Minibinder variants against a Pasteurellaceae toxin

The target was a toxin from Pasteurellaceae, or possibly one domain of it. The site covered a helical face, where nonpolar side chains lay among charged ones, and extended onto neighbouring strands and loops.

Target sequence: MYKLSALAHRDFLNILDYTENHFGAAQADSYAASLENTLNTLADSPLIGKKYTDLMGNPIMRFPHQQHMIFYRVRQNDIFVVRILHQQMETKLHITYN

Starting design, an 82-residue minibinder: SEEEEARNRRIGAKINRLRDLFADRGSELSPAQKERVRRMLEALGRRGSPDLRSRANRIRFVFKRFASAPDMAEFAREQRRQ

This is the structural model for those sequences.
């Protein structure tokens, strides 16, 4: 199973709102389903993501989904999704996983 | 019709306000308050157009994936250095 941080929850809602406003409800439904399928795949096979070490030395995983990058931590019984950011924003990141 | 469109705009605005409440202050809501927001979204979706029902359902779906209080405390400790 996967869990969303408060920031990742906001990221997910913002992505769906943006998609609906620009591409319509059907596209937003399609994107929500595809993103959940990816998150469930990550929960089932957490190590398919790319390993990364944040500025604190803590492990974090990265996995792309369409135009976004999923940042997550592997935990004993689930994955913890830290952020879901547009890939363009990823290259501008100055954060240590806020 | 104009009346139906106006009604859907009002329902959509209410759905959007609940989405914003959860997105901005969801971690401050008690479990009972979250359940109330979930029920309000369900009721508004039933009254709205098919698109508005889908919107309400997407928001309710994301509610189910929100991390528990212990998970939020753990994540918040990692983020407090900002």
């Amino acid at each position: 199973m996967y869990k969303l941080s408060a920031l990742a929850h906001r990221d997910f809602l913002n992505i769906l709102d943006y998609t609906e406003n620009h591409f319509g409800a059907a596209q937003a439904d399609s994107y929500a389903a595809s993103l959940e399928n990816t998150l469930n795949t990550l929960a089932d096979s957490p190590l398919i993501g790319k390993k990364y070490t944040d500025l604190m030395g803590n492990p974090i995983m990265r996995f792309p989904h369409q135009q976004h990058m999923i940042f997550y931590r592997v935990r004993q019984n689930d994955i913890f999704v830290v952020r879901i950011l547009h890939q363009q924003m990823e290259t501008k990141l100055h954060i240590t996983y806020n | 019709s104009e009346e139906e469109e106006a009604r859907n705009r009002r329902i959509g605005a209410k759905i959007n306000r609940l989405r914003d409440l959860f997105a901005d202050r969801g971690s401050e809501l008690s479990p009972a308050q979250k359940e109330r927001v979930r029920r309000m979204l369900e009721a508004l979706g039933r009254r709205g157009s098919p698109d508005l029902r889908s919107r309400a359902n997407r928001i309710r779906f994301v509610f189910k994936r929100f991390a528990s209080a212990p998970d939020m405390a753990e994540f918040a400790r990692e983020q407090r250095r900002q």

Every structure and every effect described here came from computational prediction, not from measurement.

In the starting model, binder helix 3 lay across the target's helical face, meeting nonpolar F12, L13 and L16 and acidic E20, D29 and E36. Binder helix 1 reached target R10 and D17. The backbone of binder R65 and A67 hydrogen-bonded to that of target L4, and binder helix 4 covered target F80 and V82. Each design was made from the best design so far and compared with it.

The F61R design, edited in helix 3, was predicted to be a worse binder than the starting design. Binder F61 had packed against target E36. The arginine kept that packing and added a salt bridge to E36, while binder R65 lost its own bridge to the same residue. This exchange did not by itself explain the decline, although another positive charge between binder R58 and R65 may have been unfavourable. The edit was dropped.

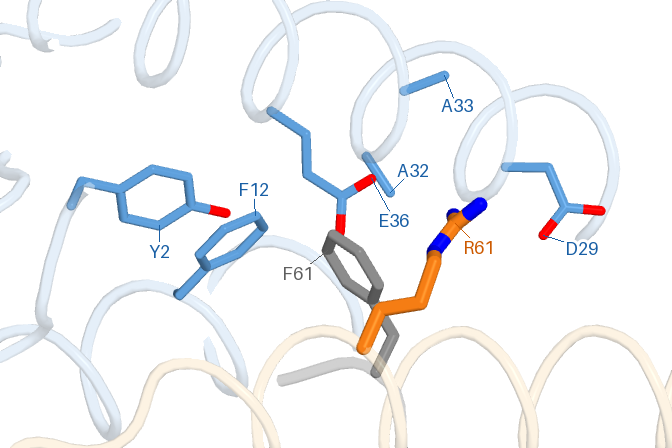
F61R near target Y2, F12, D29 and E36, with the old side chain in gray, the new one in orange and target residues in blue. Throughout, dashed lines are the polar contacts of just the one model drawn; only those that persist from model to model count as bonds in the text.

Modelled with the target, the V62Y design appeared to be a much weaker binder. Binder V62, in helix 3, had sat against target H9, F12 and L13. With tyrosine there, the binder could not be placed reliably on the target. A likely reason was that a space suited to a small, branched side chain had no room for an aromatic ring. Valine stayed.

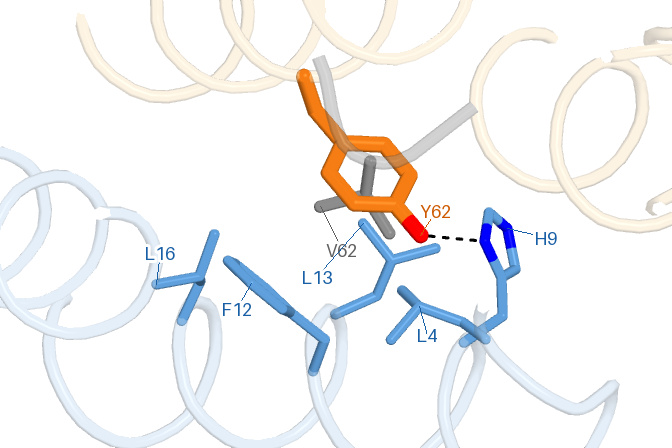
V62Y among target L4, H9, F12, L13 and L16.

Together, F22H in helix 1, F61W in helix 3 and Q79M in helix 4 greatly reduced predicted affinity. Binder F22 had only grazed target H9, binder F61 had rested on target E36, and binder Q79 had just reached target Y97. The new complex was too uncertain for its contacts to be read, and the loss could not be assigned to any one edit. None was kept.

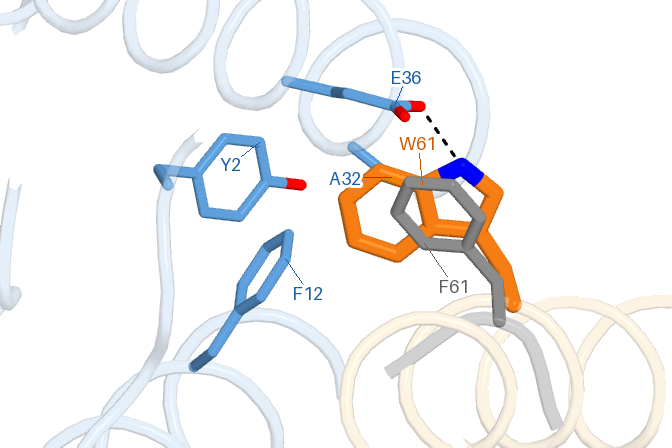
F61W beside target Y2, F12, A32 and E36.

With F61N, the binder was expected to bind about as tightly as before. The asparagine made no lasting contact with the target, giving up the ring's packing on target E36. Binder R65 again lost its salt bridge to E36, and binder R58 gained a hydrogen bond to the backbone of target A25. Neither the ring nor that bridge seemed essential. The starting design remained the best design so far.

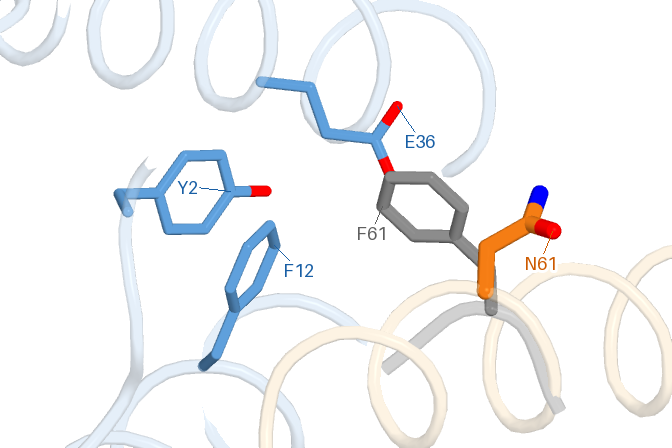
F61N with target Y2, F12 and E36.

Predicted affinity went up with D71E, in helix 4. Binder D71 had formed a salt bridge with target R75. Glutamate, longer by one methylene group, kept the bridge and also packed against target K3, though it came close to the like charge of target D78. The extra reach toward these basic residues probably outweighed any repulsion. This became the best design so far, and E71 was carried forward.

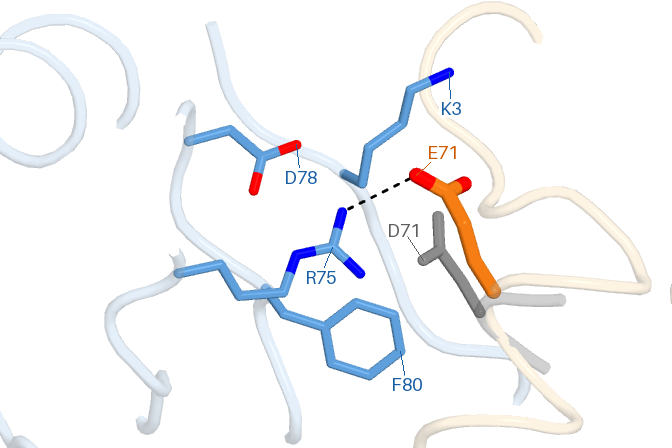
D71E among target K3, R75, D78 and F80.

F66L, in the loop after helix 3, was expected to strengthen the complex. Binder F66 had lain against target S5, A6 and H9, whereas leucine met only H9. Binder E71 and M72 also lost their packing on target K3 and A6 respectively, and binder E78 lost its salt bridge to target R73. These losses did not explain the gain, though a smaller side chain may have let the loop settle more easily. F66L joined D71E in the best design so far.

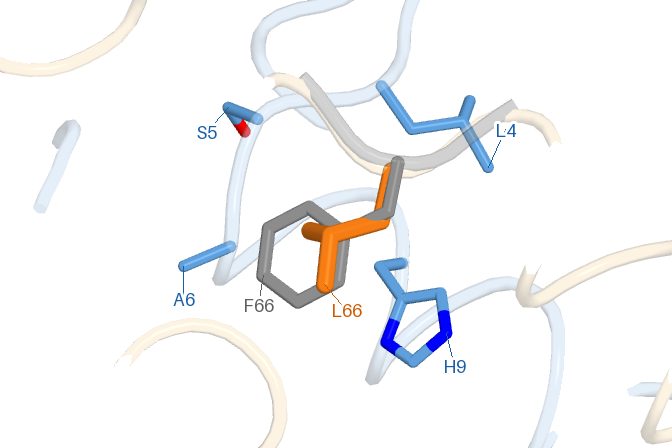
F66L next to target L4, S5, A6 and H9.

The R65H design, edited at the end of helix 3, was predicted to be about as good a binder as the best design so far. Histidine preserved the arginine's packing on target Y2 and L4 and its backbone hydrogen bond with L4. It lost the salt bridge to target E36 but hydrogen-bonded to both the side chain and the backbone of Y2, and binder E71 regained its contact with target K3. The changes seemed to balance, and the edit was not adopted in this step.

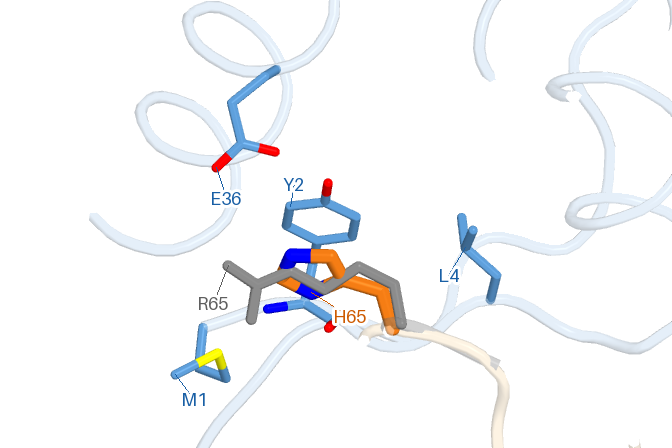
R65H near target M1, Y2, L4 and E36.

In the modelled complex, R55L appeared to make a far weaker binder. Binder R55, in helix 3, had lain along target E20 and formed a salt bridge with it. Leucine could offer that acidic residue no complementary charge, and no dependable binding arrangement emerged. This suggested that the charge pair helped to anchor helix 3. Arginine was retained.

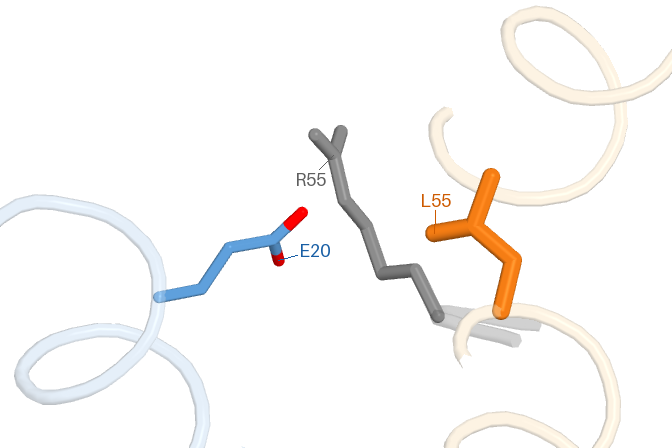
R55L opposite target E20.

R65K was roughly neutral for predicted affinity. Lysine kept the packing on target Y2 and L4 and the backbone hydrogen bond with L4, but despite its positive charge it did not reproduce the salt bridge to target E36. As with histidine, the packing and backbone pairing appeared to matter more than the bridge. The best design so far was unchanged.

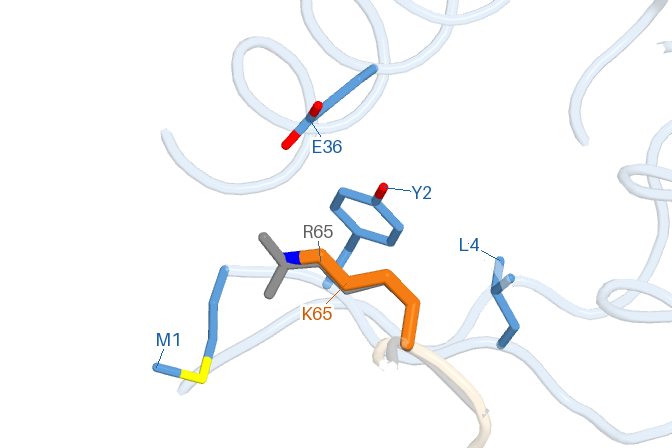
R65K alongside target M1, Y2, L4 and E36.

With F22R, the binder was expected to bind much less tightly. Binder F22, in helix 1, had made only glancing contact with target H9 and L13, and the arginine still brushed H9. So small a change in contacts did not account for so large an effect. One possibility was that a charge was costly in a place where a nonpolar side chain supported the binder's own fold. The edit was discarded.

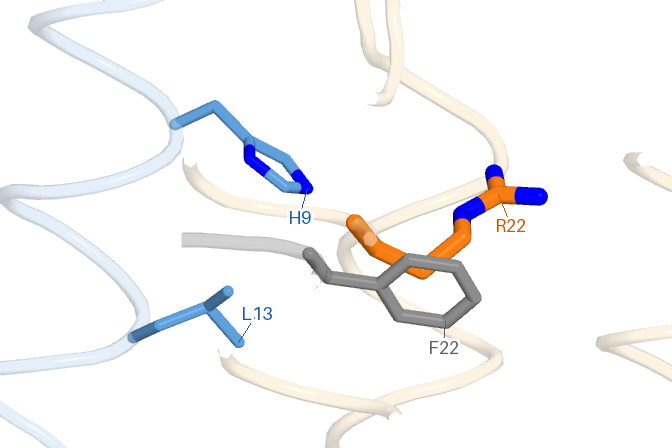
F22R near target H9 and L13.

F75Y, in helix 4, was expected to leave the strength of the complex about the same. Like the phenylalanine, tyrosine packed against target R73, F80 and V82, though it lost contact with target Y97. Binder E78 regained its salt bridge to target R73, and binder Q79 gained a hydrogen bond to target N58. This patch seemed to accept either aromatic ring, and F75 stayed.

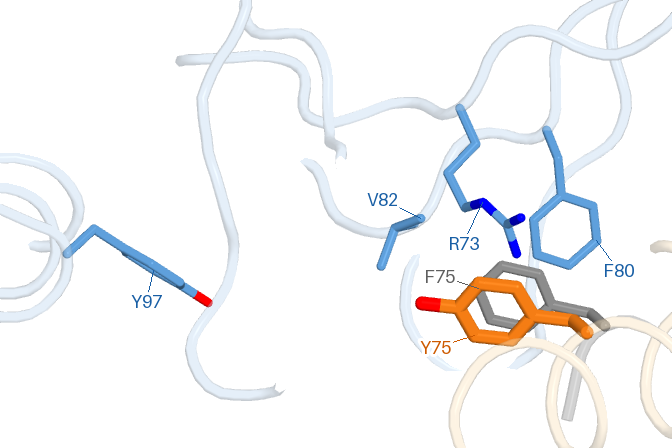
F75Y against target R73, F80, V82 and Y97.

The design combining V62Y, A67I and F75D was predicted to be a far worse binder than the best design so far. Binder V62 had contacted target F12 and L13. In the loop, binder A67 had paired with the backbone of target L4 and touched target F80, while binder F75 had covered target R73, F80, V82 and Y97. No trustworthy complex was obtained. V62Y had been very damaging alone and may have been enough here, so the other edits could not be judged. All three were dropped.

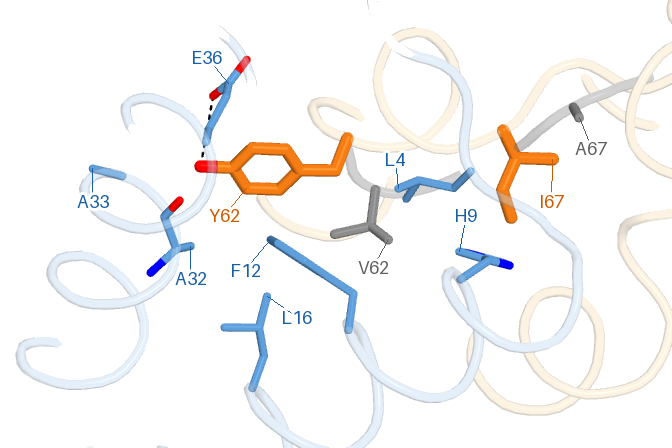
V62Y and A67I with target residues including L4, H9, F12 and L16.

Modelled with the target, the I59V design seemed little different as a binder. Binder I59, in helix 3, had packed against target L13, which the shorter valine only just reached. Elsewhere, binder E78 gained a salt bridge to target R73 and binder Q79 a hydrogen bond to target N58. Either close packing at this position mattered little or those gains offset its loss. Isoleucine was kept.

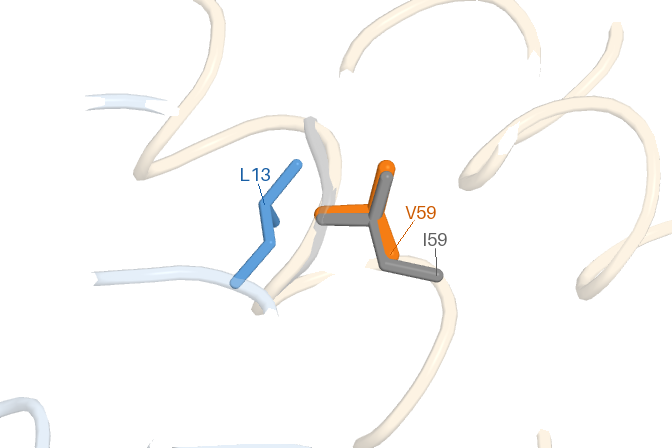
I59V beside target L13.

R19I, in helix 1, sharply reduced predicted affinity. Binder R19 had packed against target D17 and formed a salt bridge with it, whereas isoleucine found no consistent partner on the target. Binder R55 and F61 also lost their packing on target E20 and E36 respectively. The arginine may therefore have helped to seat the binder beyond its own helix, and it was retained.

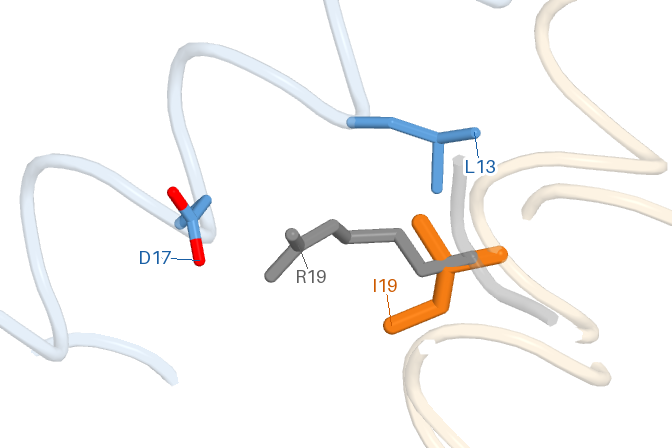
R19I near target L13 and D17.

With A23S, also in helix 1, the binder was expected to bind about as tightly. Serine kept the backbone hydrogen bond to target R10 but lost the alanine's packing on it, and binder D24 lost its salt bridge to the same residue. Those side-chain contacts appeared to contribute little. The edit was not carried forward.

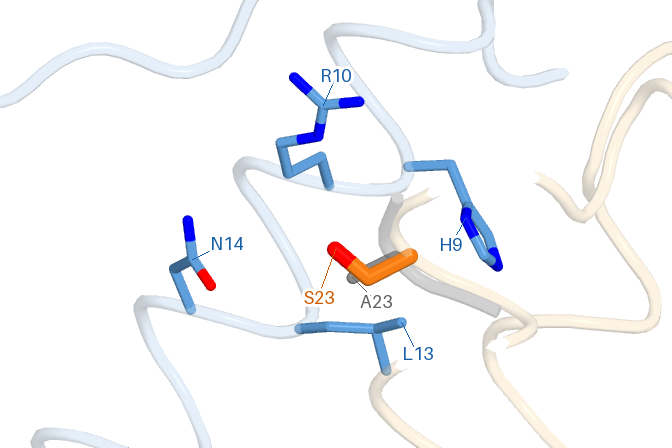
A23S with target H9, R10, L13 and N14.

When F22M, F63M and R65H were made together, predicted affinity went up. Where binder F22 had only grazed the target, M22 packed against target H9 and made a backbone hydrogen bond to it. In helix 3, binder M63 barely reached H9, on which F63 had rested. Binder H65 again traded the salt bridge to target E36 for hydrogen bonds to target Y2. Binder E71 regained its packing on target K3, and binder D24 lost its bridge to target R10. R65H alone had been neutral, which pointed to one or both methionines or to the combination. All three edits entered the best design so far.

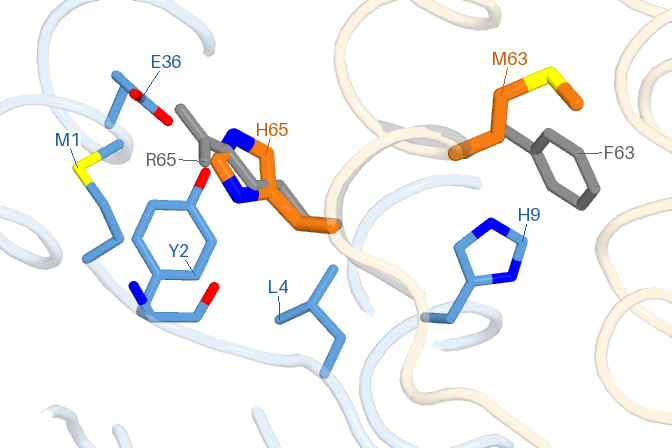
R65H and F63M near target M1, Y2, L4, H9 and E36.

The combination of A23D, H65M and L66V was expected to weaken the complex greatly. Binder D23 made a backbone hydrogen bond to target R10 in place of the alanine's packing. Binder M65 kept its packing and its backbone pairing with target L4 but lost the hydrogen bonds to target Y2. Binder V66 still touched target H9, and binder V62 now did too. However, binder M22 lost its hold on H9, and binder I59 came away from target L13. The disturbance was too widespread to trace to one edit, and none was kept.

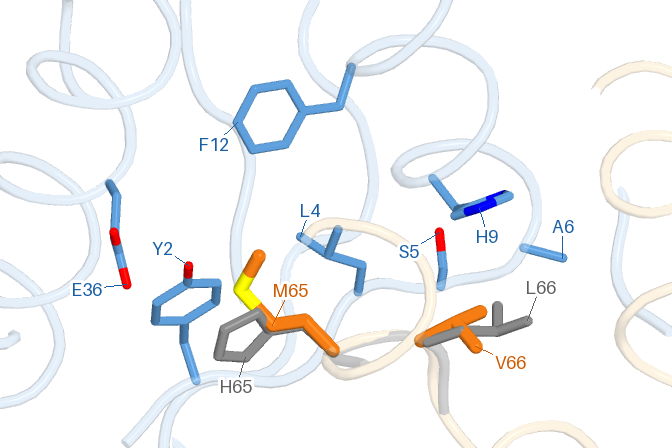
H65M and L66V with target residues including Y2, L4, H9 and E36.

The design with R55P, L66F and Q82R was predicted to be a far worse binder than the best design so far. Binder R55 had formed a salt bridge with target E20, binder L66 had touched target H9, and the binder's terminal Q82 had rested on target N58. The edited binder had no reliable placement. Proline removed the charge and may have distorted helix 3, which would fit the R55L result, but its effect was not isolated. The edits were rejected.

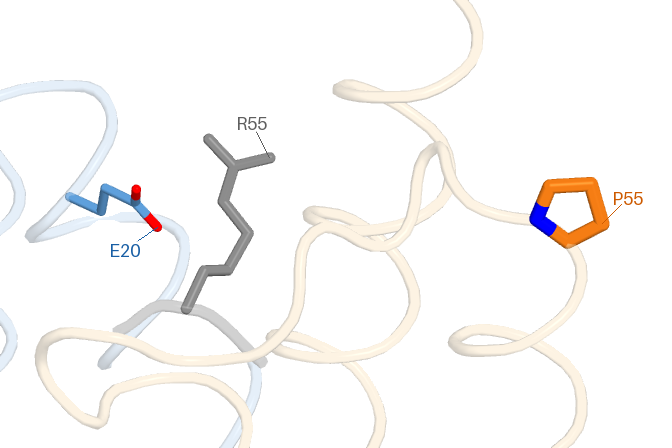
R55P near target E20, with the variant laid onto the earlier design's pose.

The best design overall carried F22M, F63M, R65H, F66L and D71E. It was predicted to bind far better than the starting design, and its interface was modelled with confidence.

Final sequence: SEEEEARNRRIGAKINRLRDLMADRGSELSPAQKERVRRMLEALGRRGSPDLRSRANRIRFVMKHLASAPEMAEFAREQRRQ

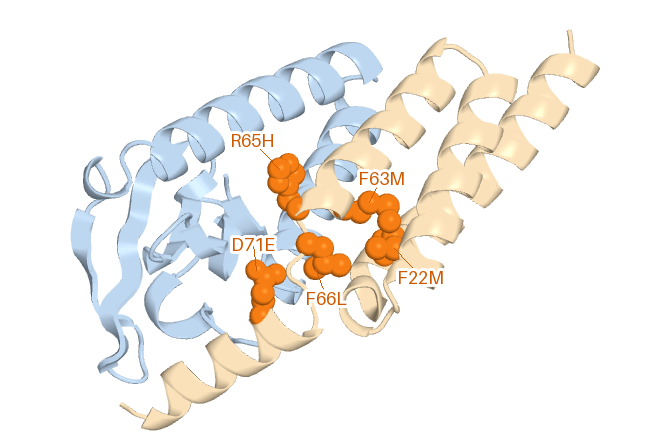
The whole final complex, with the target in pale blue, the binder in pale orange and the side chains that differ from the start as orange spheres.

Overall, the predictions favoured a binder that met the target's acidic helical residues with arginines and its nonpolar patch with a compact side chain. Binder R19 paired with target D17, binder R55 with target E20, and binder V62 fitted against target F12 and L13. Binder R58 bridged target E20 and D29, although it was never varied. Toward the strands, the favoured design paired the backbone of binder positions 65 and 67 with target L4, placed glutamate at 71 near target K3 and R75, and laid an aromatic ring at 75 over target F80 and V82. Around target H9, the predictions preferred leucine to phenylalanine at binder position 66, and favoured methionines at 22 and 63 as a set with histidine at 65.

Predicted binding tolerated serine at binder position 23, valine at 59, asparagine at 61, lysine or histidine at 65 and tyrosine at 75. The changes to avoid were a nonpolar replacement for R19 or R55, a bulky ring at 62 and arginine at 22, along with the less costly arginine at 61.